Interviewer: What chemical problem does this site pose?

Designer: The target, a Branch 1 histidine phosphatase superfamily protein from Actinomycetes, presents nonpolar strand and helix surfaces bordered by arginines. A binder has to cover greasy side chains while accommodating charges and backbone polar groups. All structures and binding effects here are computed, not measured.

Interviewer: The target sequence is: MRPMARLSRWCFLLGRCTPAVILIRHADVAGGGADPALSAAGSARALELRHVFHDAGLDSIYITRWQRTQQTAAPLAADLGVTPVQIDSAVDVITAIRARPPSSAALVVGHTNTVPDIIAGLGGPTGVTIGATEFDRLFVLLRGRLIQLHYGP

The starting 64-residue minibinder is: MLKLPFYKGDDKEPASVVLIREEGDFLDVIYSNKEKEVSKRFDYEKQKEATIKHGNIKITIQKN

In silico complex, binder last:
């Protein structure tokens, strides 16, 4: 028999824990055009994303209509056997994540403006910014707590 | 609980690992590499932010 670690009184009284949400901006792009593909550096970062989250228990991946988010998620999605879900607006991503079971874990691959909006909308801090040349920010959101890390080269 | 291995180049073994675990009113973040392990227990009810630093690694925890 494995004794269940007692969840906090707050979590128990609320009747559930919230989903784990991992958020990143798309990886490095080649530049040019309206919908640039990932650069060589971006493709390498997408492979590192796969390394980091291969065994993290992700059950869903959200992308946008732009190939830079799709290409960022592709190696990990293939490794997990997960079909990414295209949702273009922060509001609709927030709604989709809130509908998931509390035990779930989701990856959001978004943009410099949508990632902060999603963090705030899911109860995290409101002052997050991502710089125009930052592609290595890694955000983990758990019950309104935001853990900020860096990944890849 | 989330376990995040971080790699250097094409190495087969992680250079470092971050473990993130929520237990009740606490959030535990544990960073380890070949040289050491550092951990921080974040009290959700009492703290607004915390930082773990080791060499070039900076991990911040923040709540609304």
């Amino acid at each position: 028999m494995r004794p269940m670690a007692r969840l906090s009184r707050w979590c128990f009284l609320l009747g559930r824990c919230t989903p784990a949400v991992i958020l990143i901006r798309h990886a490095d792009v080649a530049g040019g055009g309206a919908d640039p593909a990932l650069s060589a550096a971006g493709s390498a970062r997408a492979l590192e994303l796969r390394h980091v989250f291969h065994d993290a228990g992700l059950d869903s991946i959200y992308i946008t209509r732009w190939q830079r988010t799709q290409q960022t998620a592709a190696p990990l999605a293939a490794d997990l056997g997960v079909t990414p879900v295209q949702i273009d607006s922060a509001v609709d991503v927030i709604t989709a994540i809130r509908a998931r079971p509390p035990s779930s874990a989701a990856l959001v691959v978004g943009h410099t403006n949508t990632v902060p909006d999603i963090i705030a909308g899911l109860g995290g801090p409101t002052g997050v910014t991502i710089g125009a040349t930052e592609f290595d920010r890694l955000f983990v959101l758990l019950r309104g707590r935001l853990i900020q890390l860096h990944y890849g080269p | 609980m989330l376990k995040l291995p971080f790699y250097k180049g094409d190495d087969k073994e992680p250079a470092s690992v971050v473990l993130i675990r929520e237990e009740g009113d606490f959030l535990d973040v544990i960073y380890s590499n070949k040289e050491k392990e550092v951990s921080k227990r974040f009290d959700y009810e009492k703290q607004k932010e915390a930082t773990i630093k080791h060499g070039n690694i900076k991990i911040t925890i923040q709540k609304n």

The binder's terminal Asn64 rests against target Gly124 and Pro125. Would Asn64Leu hurt its grip?

Designer: Yes, predicted binding weakens greatly. Leucine reaches target Gly144, Arg145 and Leu146, with a backbone hydrogen bond to Gly144, but neither it nor binder Gln62 packs against Pro125 any longer. That shift may outweigh the new contacts.

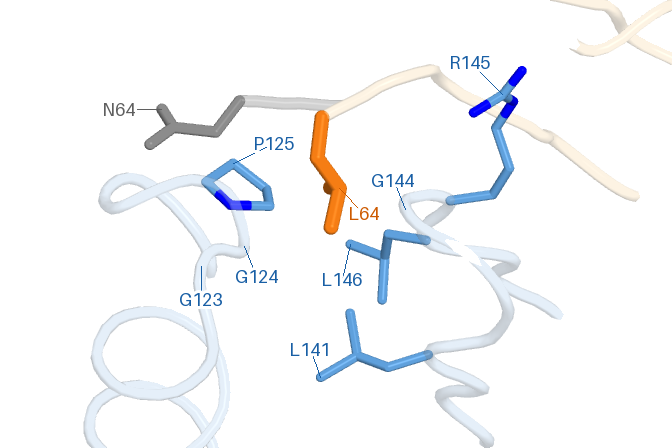
Asn64Leu near target Gly124, Pro125 and Gly144, with the old side chain gray, the new orange and target residues blue. Each close-up shows one of several predicted models, with close polar atoms joined by dashes; the text counts only contacts that most of the models share.

Interviewer: Binder Phe6, in the first strand, contacts target Val52, Leu138 and Tyr151. Can you tell me whether Phe6Ser damages the interface?

Designer: Yes, predicted binding suffers badly, and no reliable bound arrangement emerges. Small, polar serine probably cannot cover that nonpolar patch.

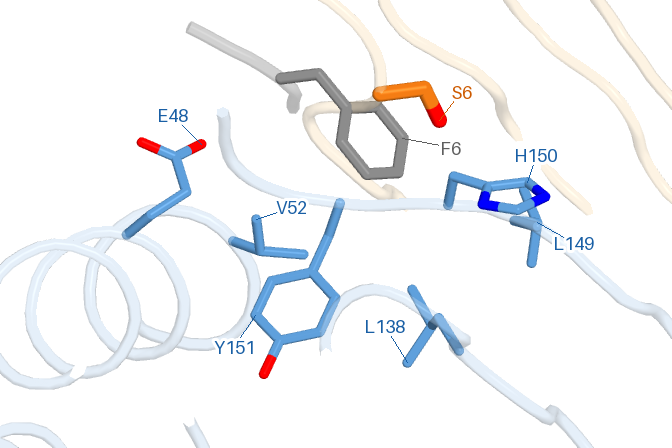
Phe6Ser laid onto the parent's pose, near target Val52, Leu138 and Tyr151.

Interviewer: Binder Lys58, in the sixth strand, only grazes target Gln148. Is it true that Lys58Tyr leaves binding unaffected?

Designer: Yes, essentially, in the prediction. Tyrosine stays just as peripheral, and although binder Leu2 gains contact with target Ile22, the change is not kept.

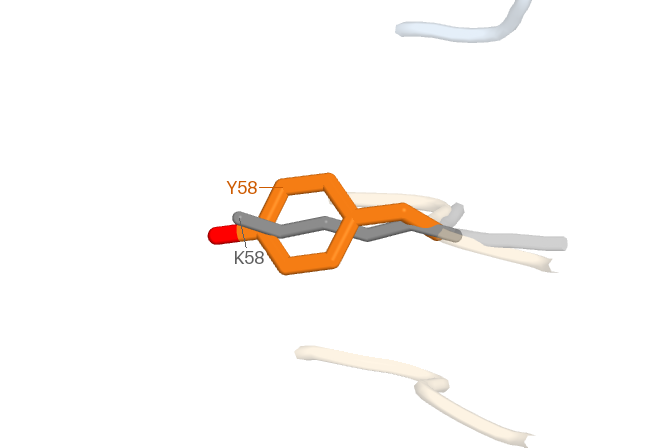
Lys58Tyr, with no target residue close enough to draw.

Interviewer: Besides Phe6 on its patch, the binder has loop residue Tyr44 against target Arg145, and Thr60 pairing backbones with target Gln148. Would Phe6His, Tyr44Met and Thr60Ser together strengthen the grip?

Designer: No, the modelled grip is far weaker, with no dependable placement. Polar histidine on that patch is a plausible cause, but the changes cannot be separated.

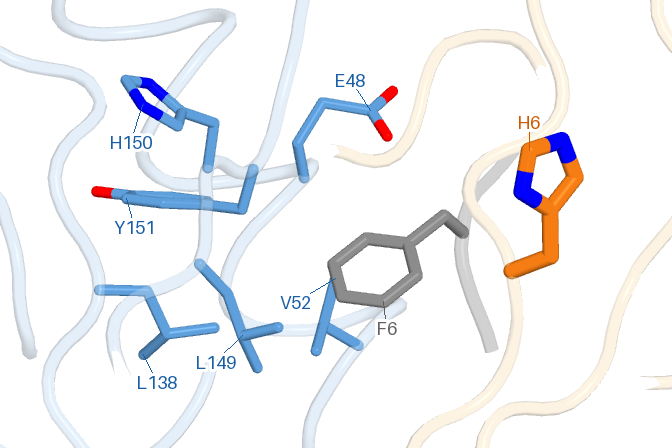
Phe6His near target Val52, Leu138 and Tyr151.

Interviewer: Binder Leu2, in the first strand, skims target Ile22, Ala56 and Val140. Which way does Leu2Ile move binding?

Designer: Upward: predicted binding improves, and this becomes the parent sequence on which later variants build. Ile2 settles against target Ala56 and Leu142, perhaps because branching nearer the backbone fits better. Other contacts rearrange, with binder Phe6 gaining target Leu149 and binder Tyr7 losing its backbone hydrogen bond to target Glu48.

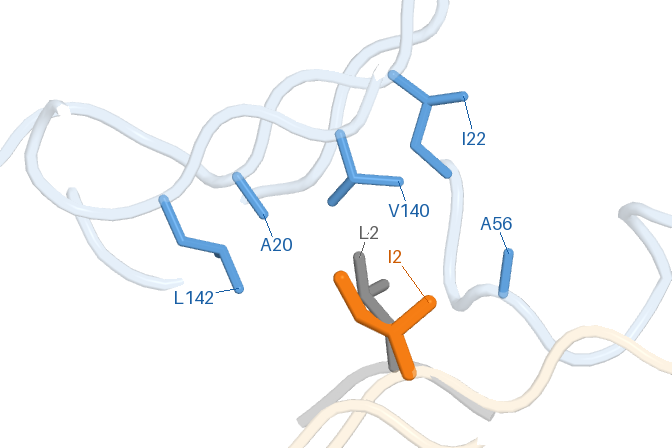
Leu2Ile near target Ala56, Val140 and Leu142.

Interviewer: Binder Phe6 now touches target Val52, Leu138, Leu149 and Tyr151. Would Phe6Tyr hurt the grip?

Designer: Yes, computed binding weakens sharply. Tyrosine gives up those partners for target Gly152, suggesting that its hydroxyl is unwelcome where the plain ring sits.

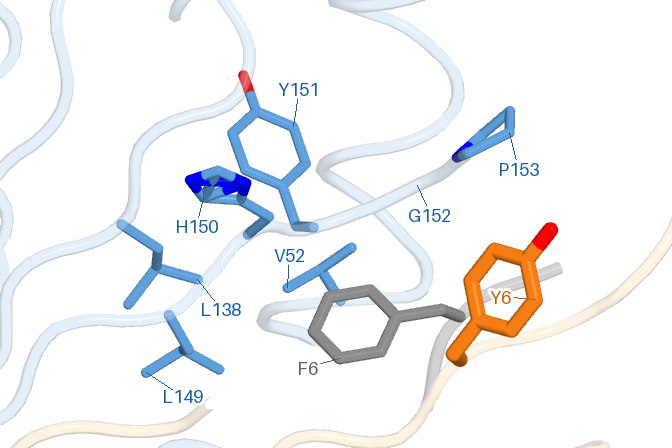
Phe6Tyr near target Val52, Leu149, Tyr151 and Gly152.

Interviewer: Binder Pro5 contacts target Val52, third-strand Leu27 contacts target Ile147, and loop residue Glu45 brushes target Arg145. Does combining Pro5Trp, Leu27Asp and Glu45Tyr damage the interface?

Designer: Yes, binding is expected to suffer severely, and no trustworthy complex appears. A charge beside Ile147 or extra bulk beside Val52 could be responsible, though neither is isolated.

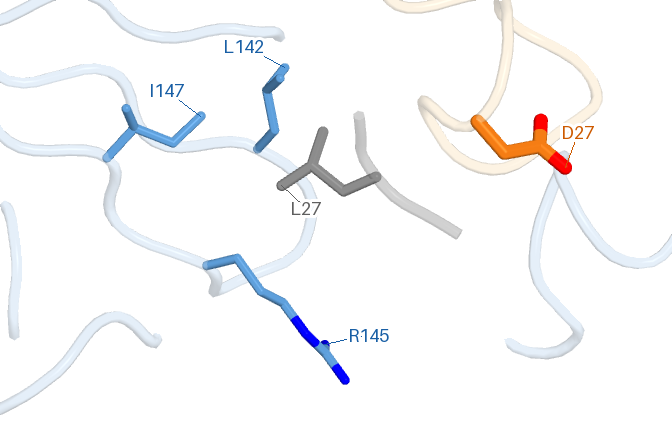
Leu27Asp laid onto the parent's pose, near target Leu142, Arg145 and Ile147.

Interviewer: Binder Ile2 meets target Ala56 and Leu142, Glu45 lies at the edge of target Arg145, and Asn64 meets target Gly124 and Pro125. Would Ile2Leu, Glu45Ala and Asn64Asp together leave binding unaffected?

Designer: No, predicted binding drops steeply. Leu2 shifts to target Val140, Ala45 has no lasting contact, and Asp64 only skims the target's loops. Undoing the isoleucine gain probably contributes, but the other changes may too.

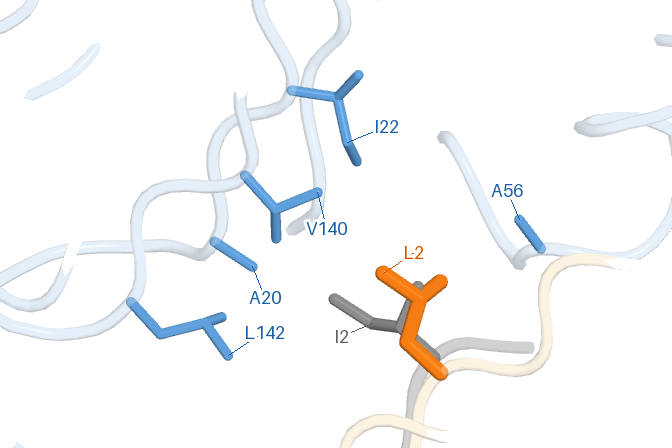
Ile2Leu near target Ala56, Val140 and Leu142.

Interviewer: Binder Leu4 sits against target Phe53 and Leu138, beside the Phe6 patch, while Thr60 pairs with target Gln148. Would Leu4Ile, Phe6Met and Thr60Ile strengthen the grip?

Designer: No, the modelled grip weakens. Ile4 touches target Leu138 and Leu149, Met6 retains only Leu149, and Ile60 keeps the backbone bond. Poorer coverage of the target helix carrying Val52 and Phe53 may explain the combined loss.

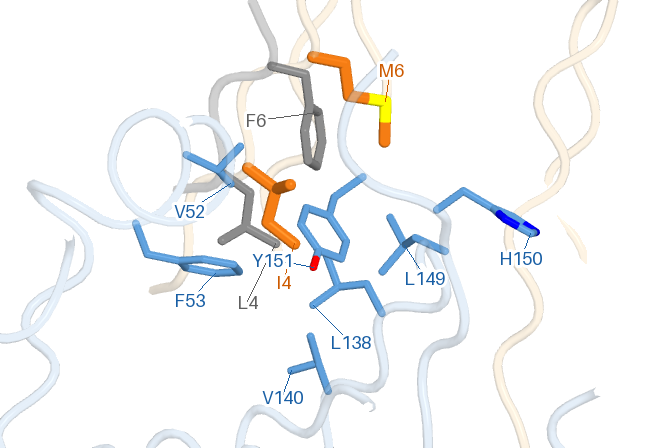
Leu4Ile and Phe6Met near target Val52, Phe53, Leu138 and Leu149.

Interviewer: Binder Glu45 hardly reaches target Arg145. In which direction does Glu45Lys move binding?

Designer: Neither: computed binding stays about level, and the parent sequence stands. Lysine finds no steady partner, which may be why reversing the charge matters little.

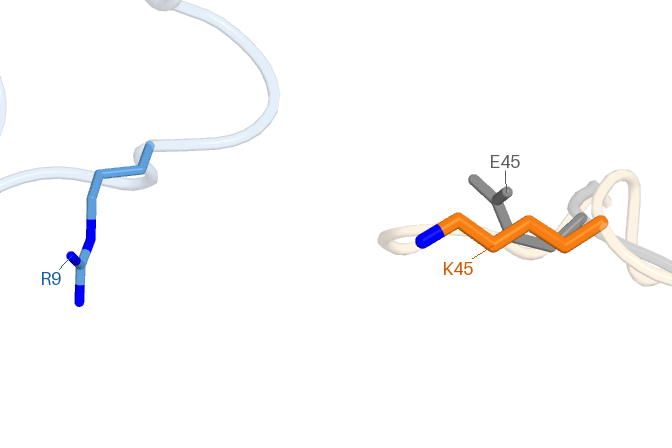
Glu45Lys near target Arg9.

Interviewer: Binder Tyr44 lies against target Arg143 and Arg145, with a backbone hydrogen bond to the latter. Would Tyr44Gln hurt the grip?

Designer: No, it is predicted to improve it, and the change joins the parent sequence. Glutamine touches and hydrogen-bonds to Arg145, binder Glu22 gains a salt bridge to that arginine, and binder Lys63 no longer sits close to it. Better electrostatics around Arg145 are a likely reason.

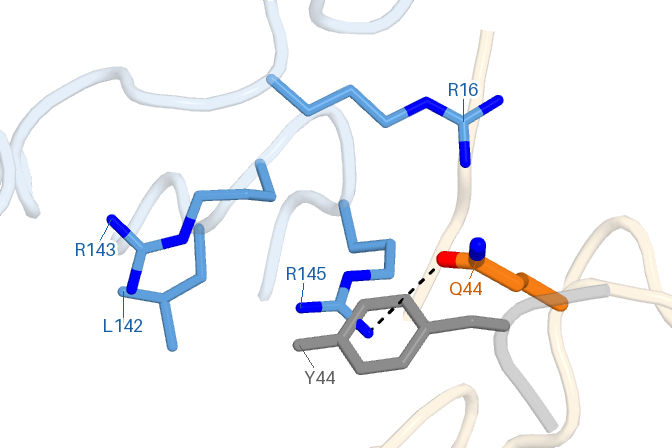
Tyr44Gln near target Arg143 and Arg145.

Interviewer: Binder Phe6 now contacts target Val52, Leu149, Tyr151 and Pro153. Binder Gln62 hydrogen-bonds to target Leu146 and Gln148 and, like Asn64, touches target Pro125. Do Phe6Ile, Gln62Glu and Asn64Asp together damage the interface?

Designer: Yes, predicted binding suffers heavily, and the binder's position becomes uncertain. The lost ring, the added negative charges, or both could be to blame.

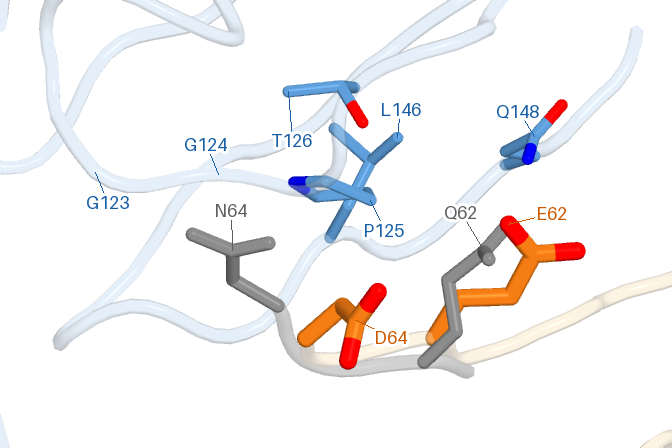
Gln62Glu and Asn64Asp near target Pro125, Leu146 and Gln148.

Interviewer: Binder Ile61, in the sixth strand, leans on target Ile147. Is it true that Ile61Tyr leaves binding unaffected?

Designer: No, computed binding drops a long way. Tyrosine contacts target Arg145 instead, and that arginine loses its salt bridge with binder Glu22 and its packing with binder Phe42. The bulky ring probably disturbs this cluster.

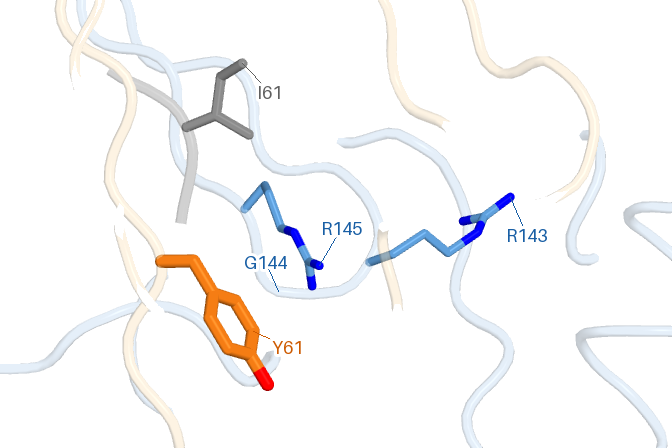
Ile61Tyr, with the parent laid onto the new pose, near target Arg143, Gly144 and Arg145.

Interviewer: Binder Ile20, in the second strand, contacts target Val140 and Ile147. Would Ile20Val strengthen the grip?

Designer: No, the predicted grip is far weaker, with no convincing binding arrangement. Valine is only one carbon smaller, so close filling may matter here, though there are no new contacts to confirm that.

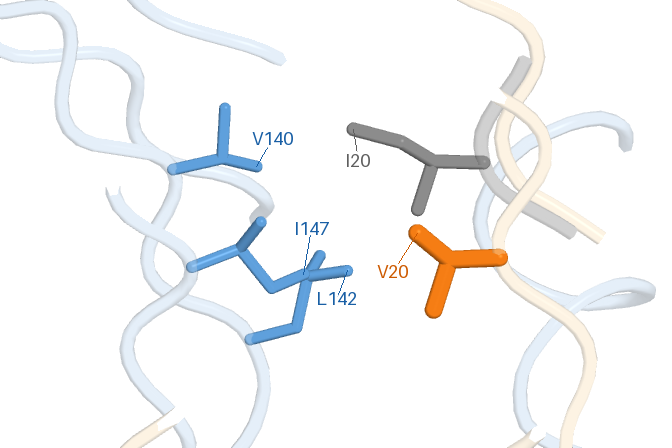
Ile20Val near target Val140, Leu142 and Ile147.

Interviewer: Binder Glu37, in the fourth strand, has no stable target contact, Gln44 hydrogen-bonds to target Arg145, and Thr60 pairs with target Gln148. Which way do Glu37Ser, Gln44Ser and Thr60Ile move binding?

Designer: Upward: modelled binding improves, and all three enter the parent sequence. Ser37 stays off the interface, Ser44 touches Arg145 without the hydrogen bond, and Ile60 keeps its backbone pairing. Binder Val18 also regains contact with target Leu149. Isoleucine generally suits strands, but Thr60Ile also appears in a losing combination, and the contacts do not clearly explain this gain.

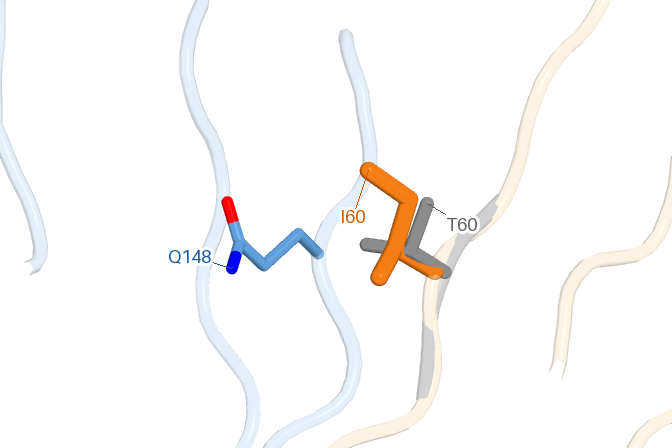
Thr60Ile beside target Gln148.

Interviewer: In this parent sequence, binder Phe6 touches target Val52, Leu138 and Tyr151. Would Phe6Ile alone hurt the grip?

Designer: Yes, predicted binding weakens. Isoleucine merely brushes target His150 and Tyr151, suggesting that being nonpolar is not enough without the ring's reach and shape.

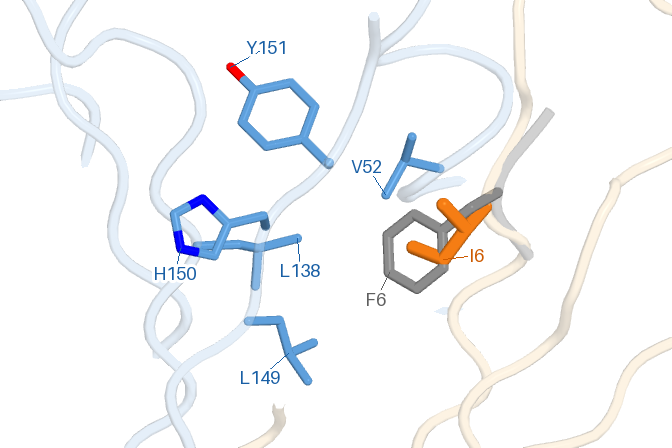
Phe6Ile near target Val52, Leu138, His150 and Tyr151.

Interviewer: Which design comes out best overall?

Designer: The one carrying Leu2Ile, Glu37Ser, Tyr44Ser and Thr60Ile relative to the start. Its predicted binding is far better, and its interface is modelled with confidence.

Its sequence is: MIKLPFYKGDDKEPASVVLIREEGDFLDVIYSNKEKSVSKRFDSEKQKEATIKHGNIKIIIQKN

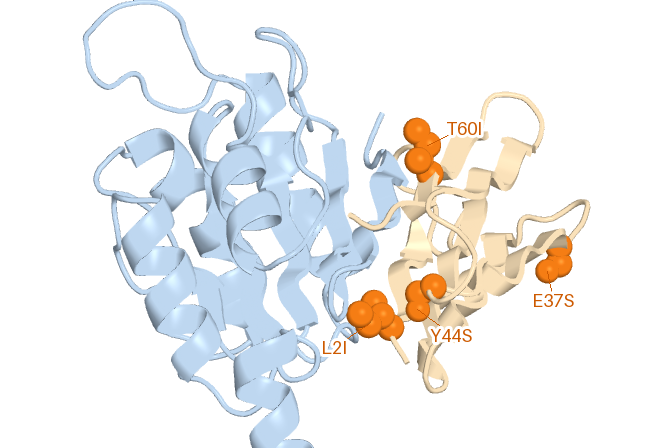
The final complex, with the target pale blue, the binder pale orange and side chains that differ from the start as orange spheres.

Interviewer: So what does this target want from a binder?

Designer: The predictions favor closely fitted nonpolar side chains: Phe6 against target Val52, Leu138 and Tyr151, Ile20 against target Val140 and Ile147, and Ile2 against target Leu142. The best design also pairs the backbones of binder residues 60 and 62 with target Gln148 and Leu146, keeping Ile61 between them. Around target Arg145, it offers acidic Glu22 and a compact polar residue at position 44.

The predictions disfavor polar or aliphatic replacements for Phe6, even an added hydroxyl, along with a shortened Ile20, tyrosine at 61 and leucine at 64. Acidic residues at binder positions 27, 62 and 64 are suspect, though they appear only in combinations.